Biochemist: The target is a phage protein from Streptococcus, or possibly one domain of it.

Its sequence is: MAINRVYVDPVKVLGNEIYVSSFEEVTGRQGDKPYYIYEIDSPKERSAFLIIDRVRTAPRINRLSKVKAFTGFSIESRDFTCGGKEYHDRVFVADGFEVE

The starting minibinder is: SKAAMRNLYRRLLFIARMDSRIKREFAEELENARREVDAQPEDDEEEEVTITVPGVDAESSHEYLLLIFKQVMQALKEVIERHRAKNQ

Folding the sequences together gives this model.
Amino acid sequence: MAINRVYVDPVKVLGNEIYVSSFEEVTGRQGDKPYYIYEIDSPKERSAFLIIDRVRTAPRINRLSKVKAFTGFSIESRDFTCGGKEYHDRVFVADGFEVE
Amino acid sequence: SKAAMRNLYRRLLFIARMDSRIKREFAEELENARREVDAQPEDDEEEEVTITVPGVDAESSHEYLLLIFKQVMQALKEVIERHRAKNQ
Repeated sequence: MAINRVYVDPVKVLGNEIYVSSFEEVTGRQGDKPYYIYEIDSPKERSAFLIIDRVRTAPRINRLSKVKAFTGFSIESRDFTCGGKEYHDRVFVADGFEVE
Repeated sequence: SKAAMRNLYRRLLFIARMDSRIKREFAEELENARREVDAQPEDDEEEEVTITVPGVDAESSHEYLLLIFKQVMQALKEVIERHRAKNQ
């Protein structure tokens, strides 16, 4: 499997008003690390997916929260499962983020 | 590897969906890239490609997305050339 990472500046891509909501931990199959999916919104991209899969822990989000900063923000395209549905979609990926 | 080519091409499409001007201006280049990737033989190679595009290099979102697009396109061309060299 090819690993392609395109690290970009999230503010330049999405703007200054990036919000995150909903949080789902998706358990991998046999022995795989879990990954974490969030829904993000910004003036430039509505209801996009953010995946955290390069670290063992991820921020827990209970309410719509404004993102203060990201670590390792990249653009990717992935196959993933969220809410019991399968997606083949564009995603943003990060190592983590902080909320206000 | 062909998997890397597909992944890089999908990022070009992602960027083009975010910026309709890029989509319009590079439509022919995108179609050419699709055909070229589709023409490459399959392989089992695993290849890691990393691109970093600093935000300080652009003054607007469009200019930044265009910079990203051009760097991803160049990376795709390089992966294709490496793949061709292996499979000549």

All structures and binding effects here are computational predictions, not experimental measurements.

The first round combines A4W and R10N in the binder's first helix. The A4 backbone hydrogen-bonds to target N4, and R10 rests against target S77. What happens?

Structural biologist: Computed binding goes down sharply, and no reliable complex emerges. Tryptophan may be too bulky, but the effects of the two replacements cannot be separated.

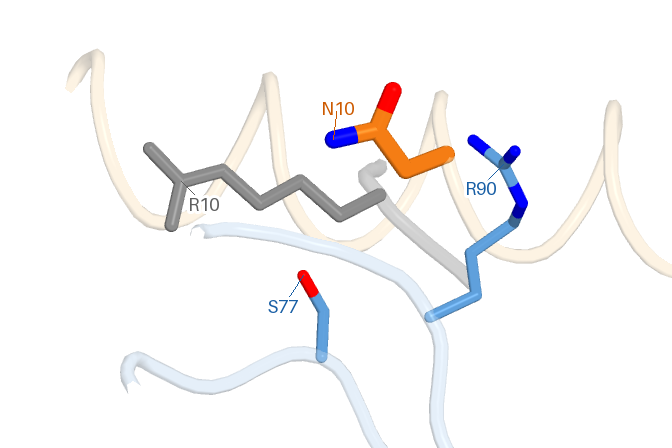
R10N near target S77 and R90, with the old side chain gray, the new one orange and target residues blue. Each close-up shows one of several predicted models, with close polar atoms joined by dashes; a bond that most other predictions lack is treated as absent in the text.

Biochemist: Back on the starting design, what about M18L? This first-helix methionine lies against target V13 and F92.

Structural biologist: Predicted affinity decreases greatly, leaving the binder's placement uncertain. Leucine is also hydrophobic, so shape probably matters: its branched side chain may not fit where flexible methionine does.

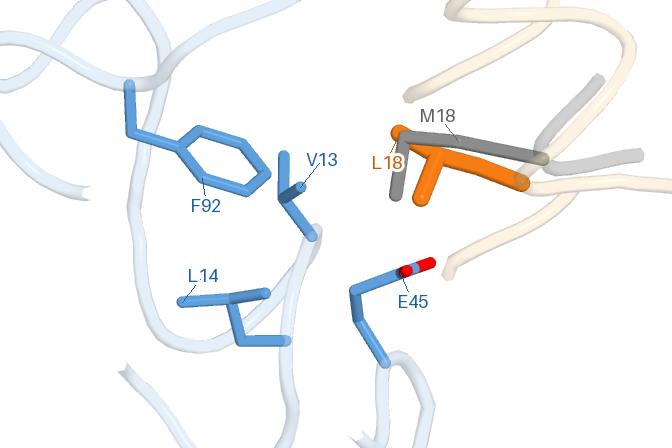
M18L with target V13, L14, E45 and F92.

Biochemist: Next come A58R, in a loop, and S61V, in the third helix. The A58 backbone hydrogen-bonds to target K12, and S61 to the target's K12 backbone and K44, which it also leans on.

Structural biologist: Computed binding goes far down, with no trustworthy pose. Valine lacks serine's hydroxyl, and arginine brings positive charge toward the target's lysines. Either could be responsible.

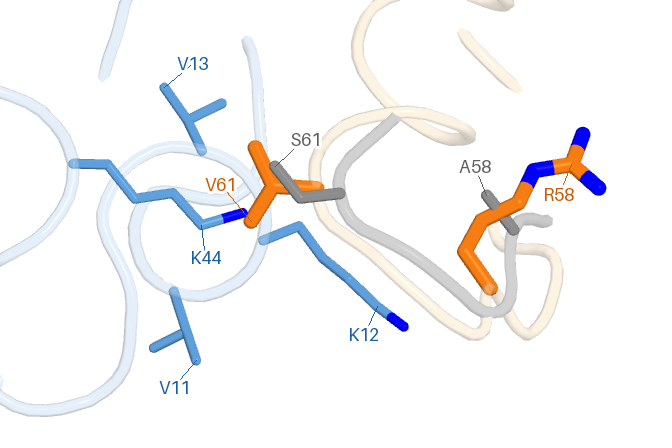
S61V and A58R laid onto the earlier design's pose, with target V11, K12, V13 and K44.

Biochemist: And A4M alone, where the binder's backbone meets target N4?

Structural biologist: There is a large decrease in predicted affinity, and the binder finds no convincing position. Both larger residues tried here accompany a steep loss, suggesting little room beyond alanine's methyl group.

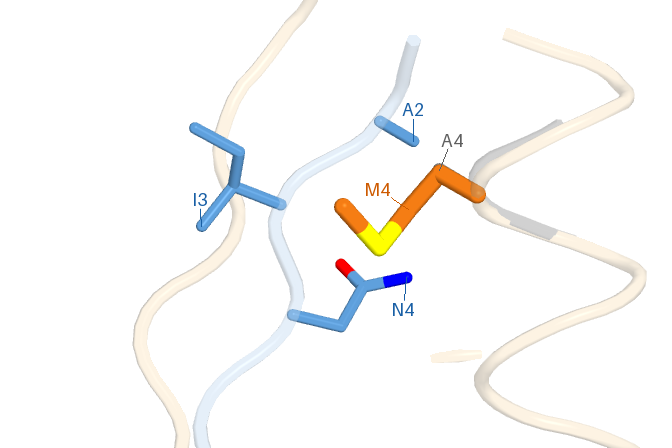
A4M laid onto the earlier design's pose, with target A2, I3 and N4.

Biochemist: A turn along that helix, N7 hydrogen-bonds to the target's A2 backbone and touches its N4. How does N7K fare?

Structural biologist: Predicted affinity decreases, and the docking is again uncertain. A long, charged lysine probably cannot reproduce the close hydrogen bonding of a short amide.

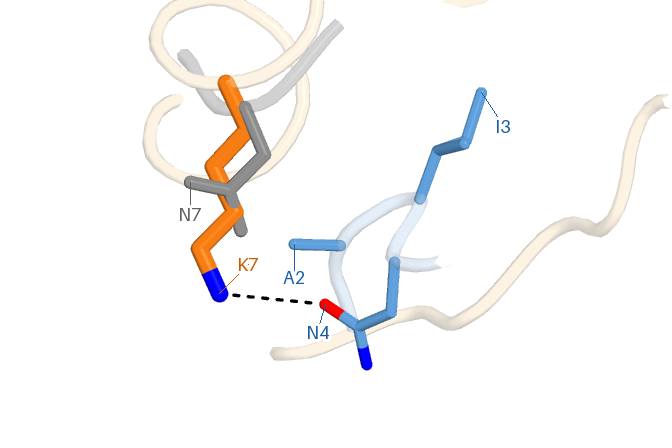
N7K with target A2, I3 and N4.

Biochemist: Then R11I, in the same helix. The arginine hydrogen-bonds to the backbone of target N4 and I75, contacts N4, V6 and E76, and forms a salt bridge with E76.

Structural biologist: Computed binding goes up, making this the current lead. I11 nestles against target V6, I75 and E76, while binder N7 gains a hydrogen bond to N4 and contact with S77. Binder F14, I15 and V49 lose some contacts. Covering the hydrophobic V6 and I75 with isoleucine seems to be worth more than arginine's polar bonds, perhaps because burying a charge is costly.

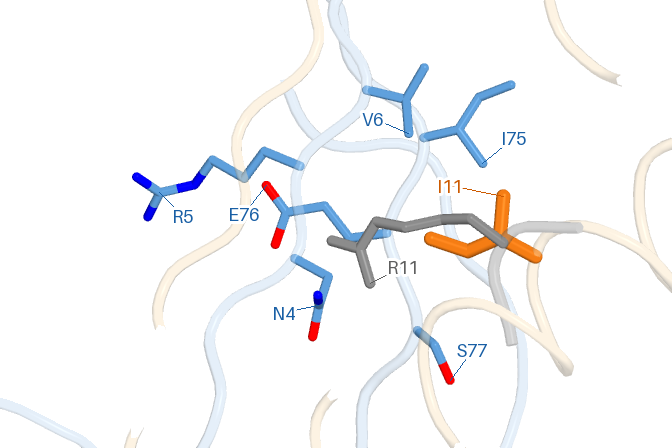
R11I with target N4, R5, V6, I75, E76 and S77.

Biochemist: With I11 in place, what does Y64M do? This third-helix tyrosine covers target V8, D9, K12 and V13 and hydrogen-bonds to the D9 backbone.

Structural biologist: It makes computed binding go down. Methionine keeps V8, D9 and K12 but loses V13 and the hydrogen bond, and binder N7 loses its bond to target N4. Despite small gains at binder A4 and V49, the site seems to prefer tyrosine's broad ring and hydroxyl.

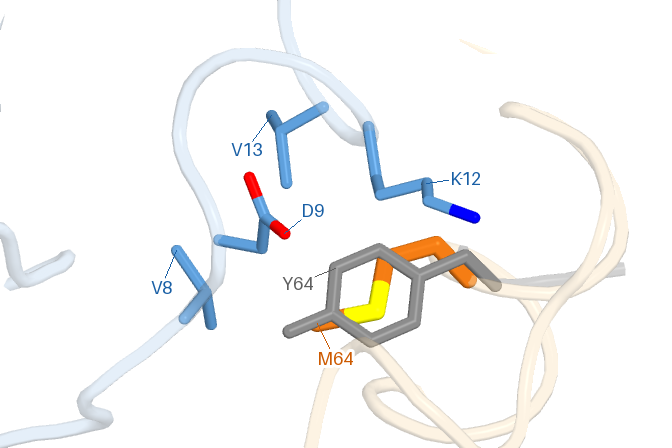
Y64M with target V8, D9, K12 and V13.

Biochemist: Another round changes that tyrosine with Y64E and adds R17Q. R17, in the first helix, lies near the similarly charged target R90.

Structural biologist: Predicted affinity decreases steeply, and no dependable pose remains. I suspect the glutamate, which removes the ring and brings negative charge toward target D9, but neither replacement is tested alone.

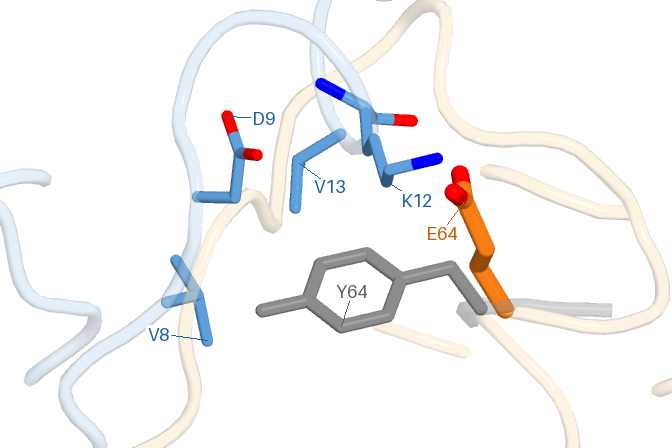
Y64E laid onto the earlier design's pose, with target V8, D9, K12 and V13.

Biochemist: What about R17K alone, beside target R90?

Structural biologist: Computed binding is essentially unchanged, so the current lead stays. Lysine leaves a positive charge near R90, much as before.

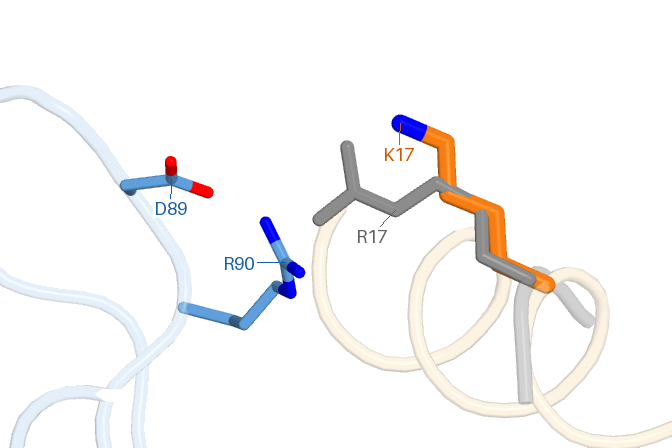
R17K with target D89 and R90.

Biochemist: And reversing that charge with R17E?

Structural biologist: Predicted affinity again holds level, and arginine stays. E17 makes no lasting target contact, though binder E48 gains a salt bridge with target R5. Repulsion from R90 apparently costs little.

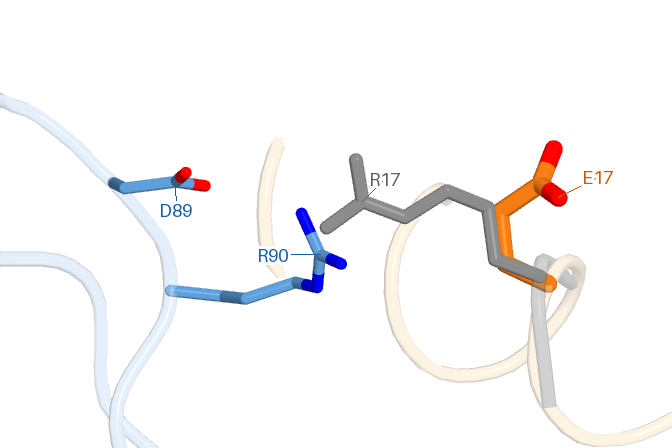
R17E with target D89 and R90.

Biochemist: E29S changes a second-helix residue with no stable target contact. Does it matter?

Structural biologist: Computed binding stays about the same, and it is not kept. Serine is also clear of the interface, which probably explains the indifference.

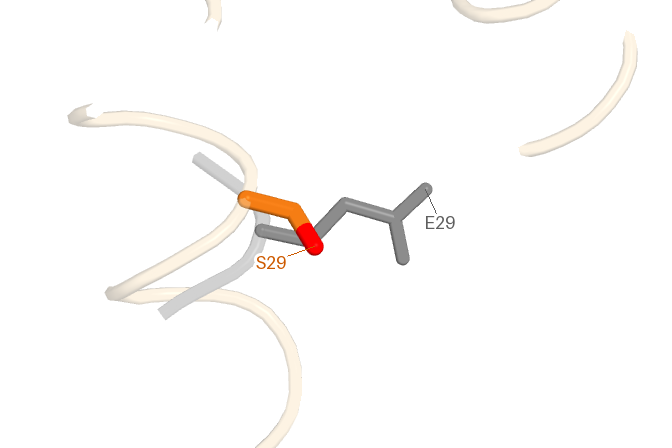
E29S, with no target residue close enough to draw.

Biochemist: Binder E46, in the loop before the first strand, touches target M1 and hydrogen-bonds to its backbone. What comes of E46K?

Structural biologist: No real change in predicted affinity, so the current lead stands. Lysine still touches M1 without the hydrogen bond, suggesting that neither that bond nor the charge is decisive.

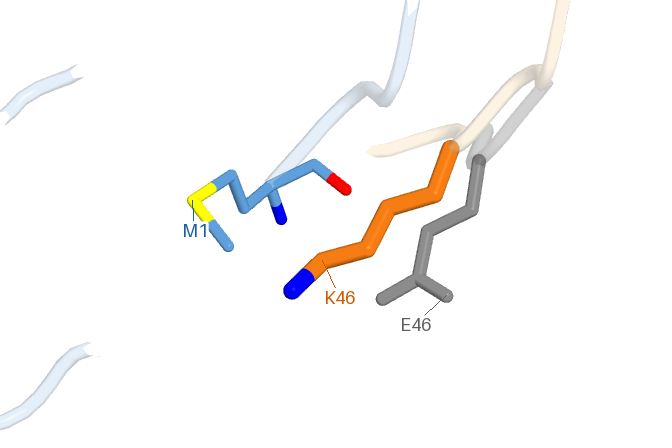
E46K with target M1.

Biochemist: Now E46Y at that M1 contact, together with F14Y. In the first helix, F14 sits against target I75, R90 and F92.

Structural biologist: Predicted affinity increases, and both replacements enter the current lead. Y14 retains only R90, whereas Y46 lies against M1 and I3, and binder E45 and E47 gain backbone hydrogen bonds with target M1. The pairing between binder and target strands seems to extend, though the gain cannot be assigned to either tyrosine alone.

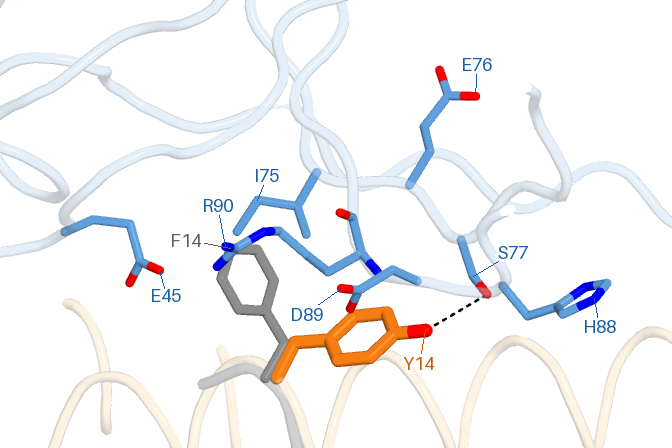
F14Y with target E45, I75, E76, S77, H88, D89 and R90.

Biochemist: Within that binder strand, V49 pairs its backbone with target I3 and R5. How about V49L?

Structural biologist: Computed binding hardly moves, and valine stays. Leucine preserves the pairing and touches target N4, while binder Y46 loses I3. Backbone bonds probably matter more here than the choice between these side chains.

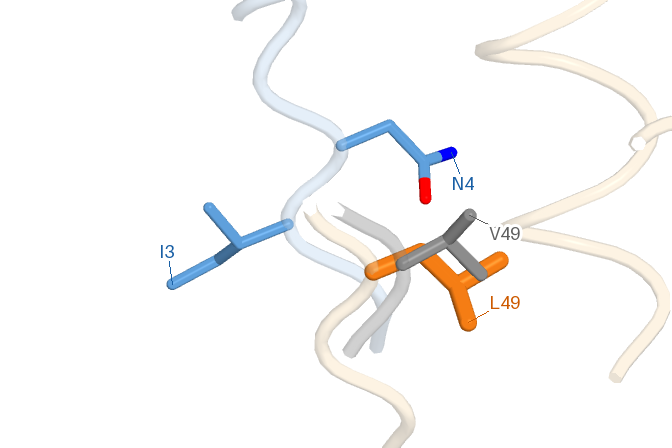
V49L with target I3 and N4.

Biochemist: The next pair is Y14W and E48M. Y14 touches target R90, while the strand residue E48 contacts target I3 and forms a salt bridge with R5.

Structural biologist: Predicted affinity is about level, and neither is kept. Tryptophan reaches target V13, E45, I75, R90 and F92, hydrogen-bonding to E45. M48 keeps I3 but loses the salt bridge. Binder I11 loses V6, and M18 trades V13 for target K44 and E45. The gains and losses may cancel.

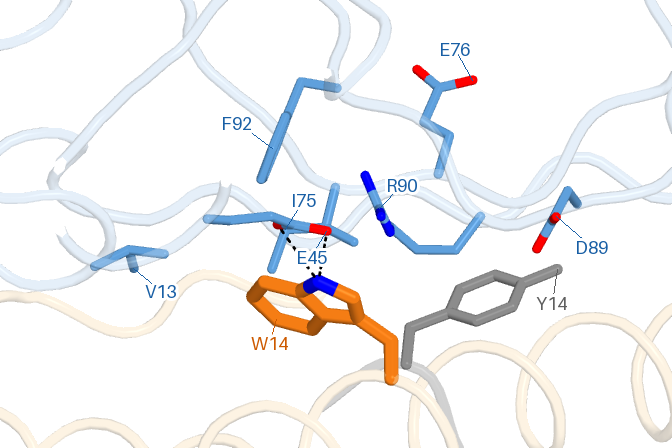
Y14W with target V13, E45, I75, E76, D89, R90 and F92.

Biochemist: And Y14G, removing the side chain that rests on target R90?

Structural biologist: Computed binding goes up, and glycine joins the current lead. Its backbone hydrogen-bonds to R90, and binder M18 gains contact with target E45. Glycine usually destabilizes helices, but here it may let R90 reach the backbone. That bond seems more useful than the contacts a ring offers.

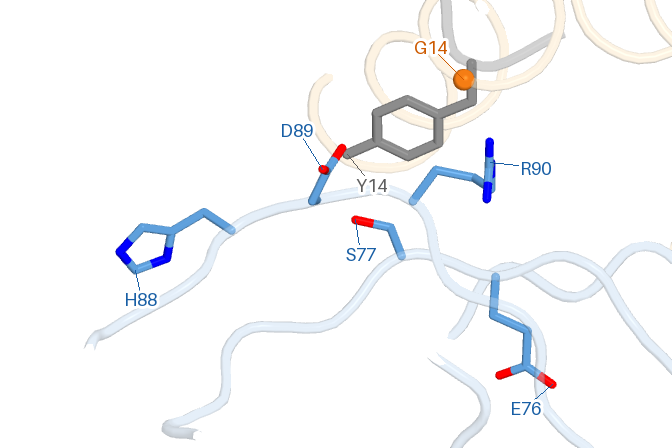
Y14G with target E76, S77, H88, D89 and R90.

Biochemist: Binder R10 now hydrogen-bonds to target S77, lies against S77 and H88, and forms a salt bridge with D79. What does R10A do?

Structural biologist: It leaves predicted affinity about where it was, and arginine stays. Alanine only grazes target S77, H88 and R90, and binder N7 loses a hydrogen bond to S77. The contacts do not explain why this costs so little.

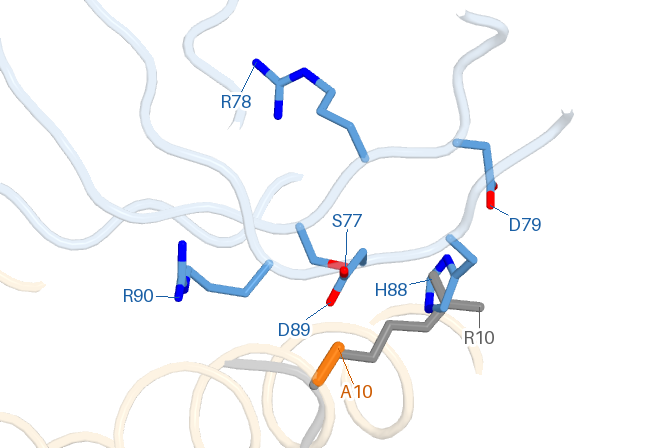
R10A with target S77, R78, D79, H88, D89 and R90.

Biochemist: What about M18F, where the binder's methionine now touches target V13, E45 and F92?

Structural biologist: Predicted affinity decreases, so methionine stays. Phenylalanine keeps those contacts and adds target L14 and R90, but binder G14 loses its hydrogen bond to R90. The rigid ring may disturb that arrangement. As with leucine, hydrophobicity alone seems insufficient.

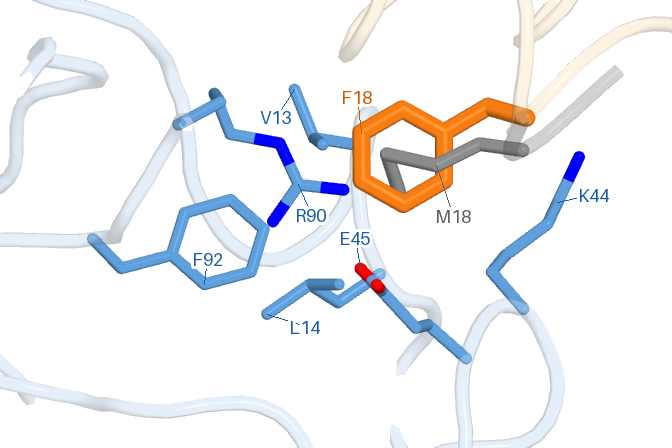
M18F with target V13, L14, K44, E45, R90 and F92.

Biochemist: Which design comes out best overall?

Structural biologist: The one carrying R11I, F14G (by way of tyrosine) and E46Y. Its predicted affinity is far above the starting design's, and its interface is modelled with confidence.

Its sequence is: SKAAMRNLYRILLGIARMDSRIKREFAEELENARREVDAQPEDDEYEEVTITVPGVDAESSHEYLLLIFKQVMQALKEVIERHRAKNQ

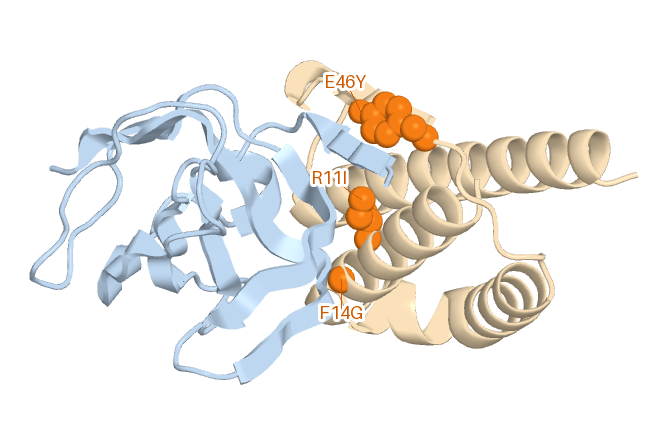
The whole final complex, with the target pale blue, the binder pale orange and side chains that differ from the start as orange spheres.

Biochemist: So what does this target want from a binder?

Structural biologist: The predictions favor a strand flanked by closely fitted helices. Binder E47, V49, I51 and V53 pair their backbones with target I3, R5 and Y7. Just before that strand, Y46 covers target M1 and A2, although its benefit appears only alongside another replacement.

In the first helix, they favor small A4 and polar N7 near target N4, hydrophobic I11 on V6 and I75, G14 with its backbone open to R90, and flexible M18 against V13 and F92. In the third helix, Y64 supplies a ring over target V8, D9, K12 and V13 and a hydrogen bond to D9. Binder A58 and S61 engage target K12 and are worth preserving, though they are only tested together.

The predictions argue against bulk at binder position 4, lysine at 7, leucine or phenylalanine at 18, and giving up tyrosine at 64. Positions 10, 17, 29 and 49 tolerate the single replacements tried. Extra contacts or salt bridges alone do not reliably raise computed binding, which seems to depend more on each side chain's fit.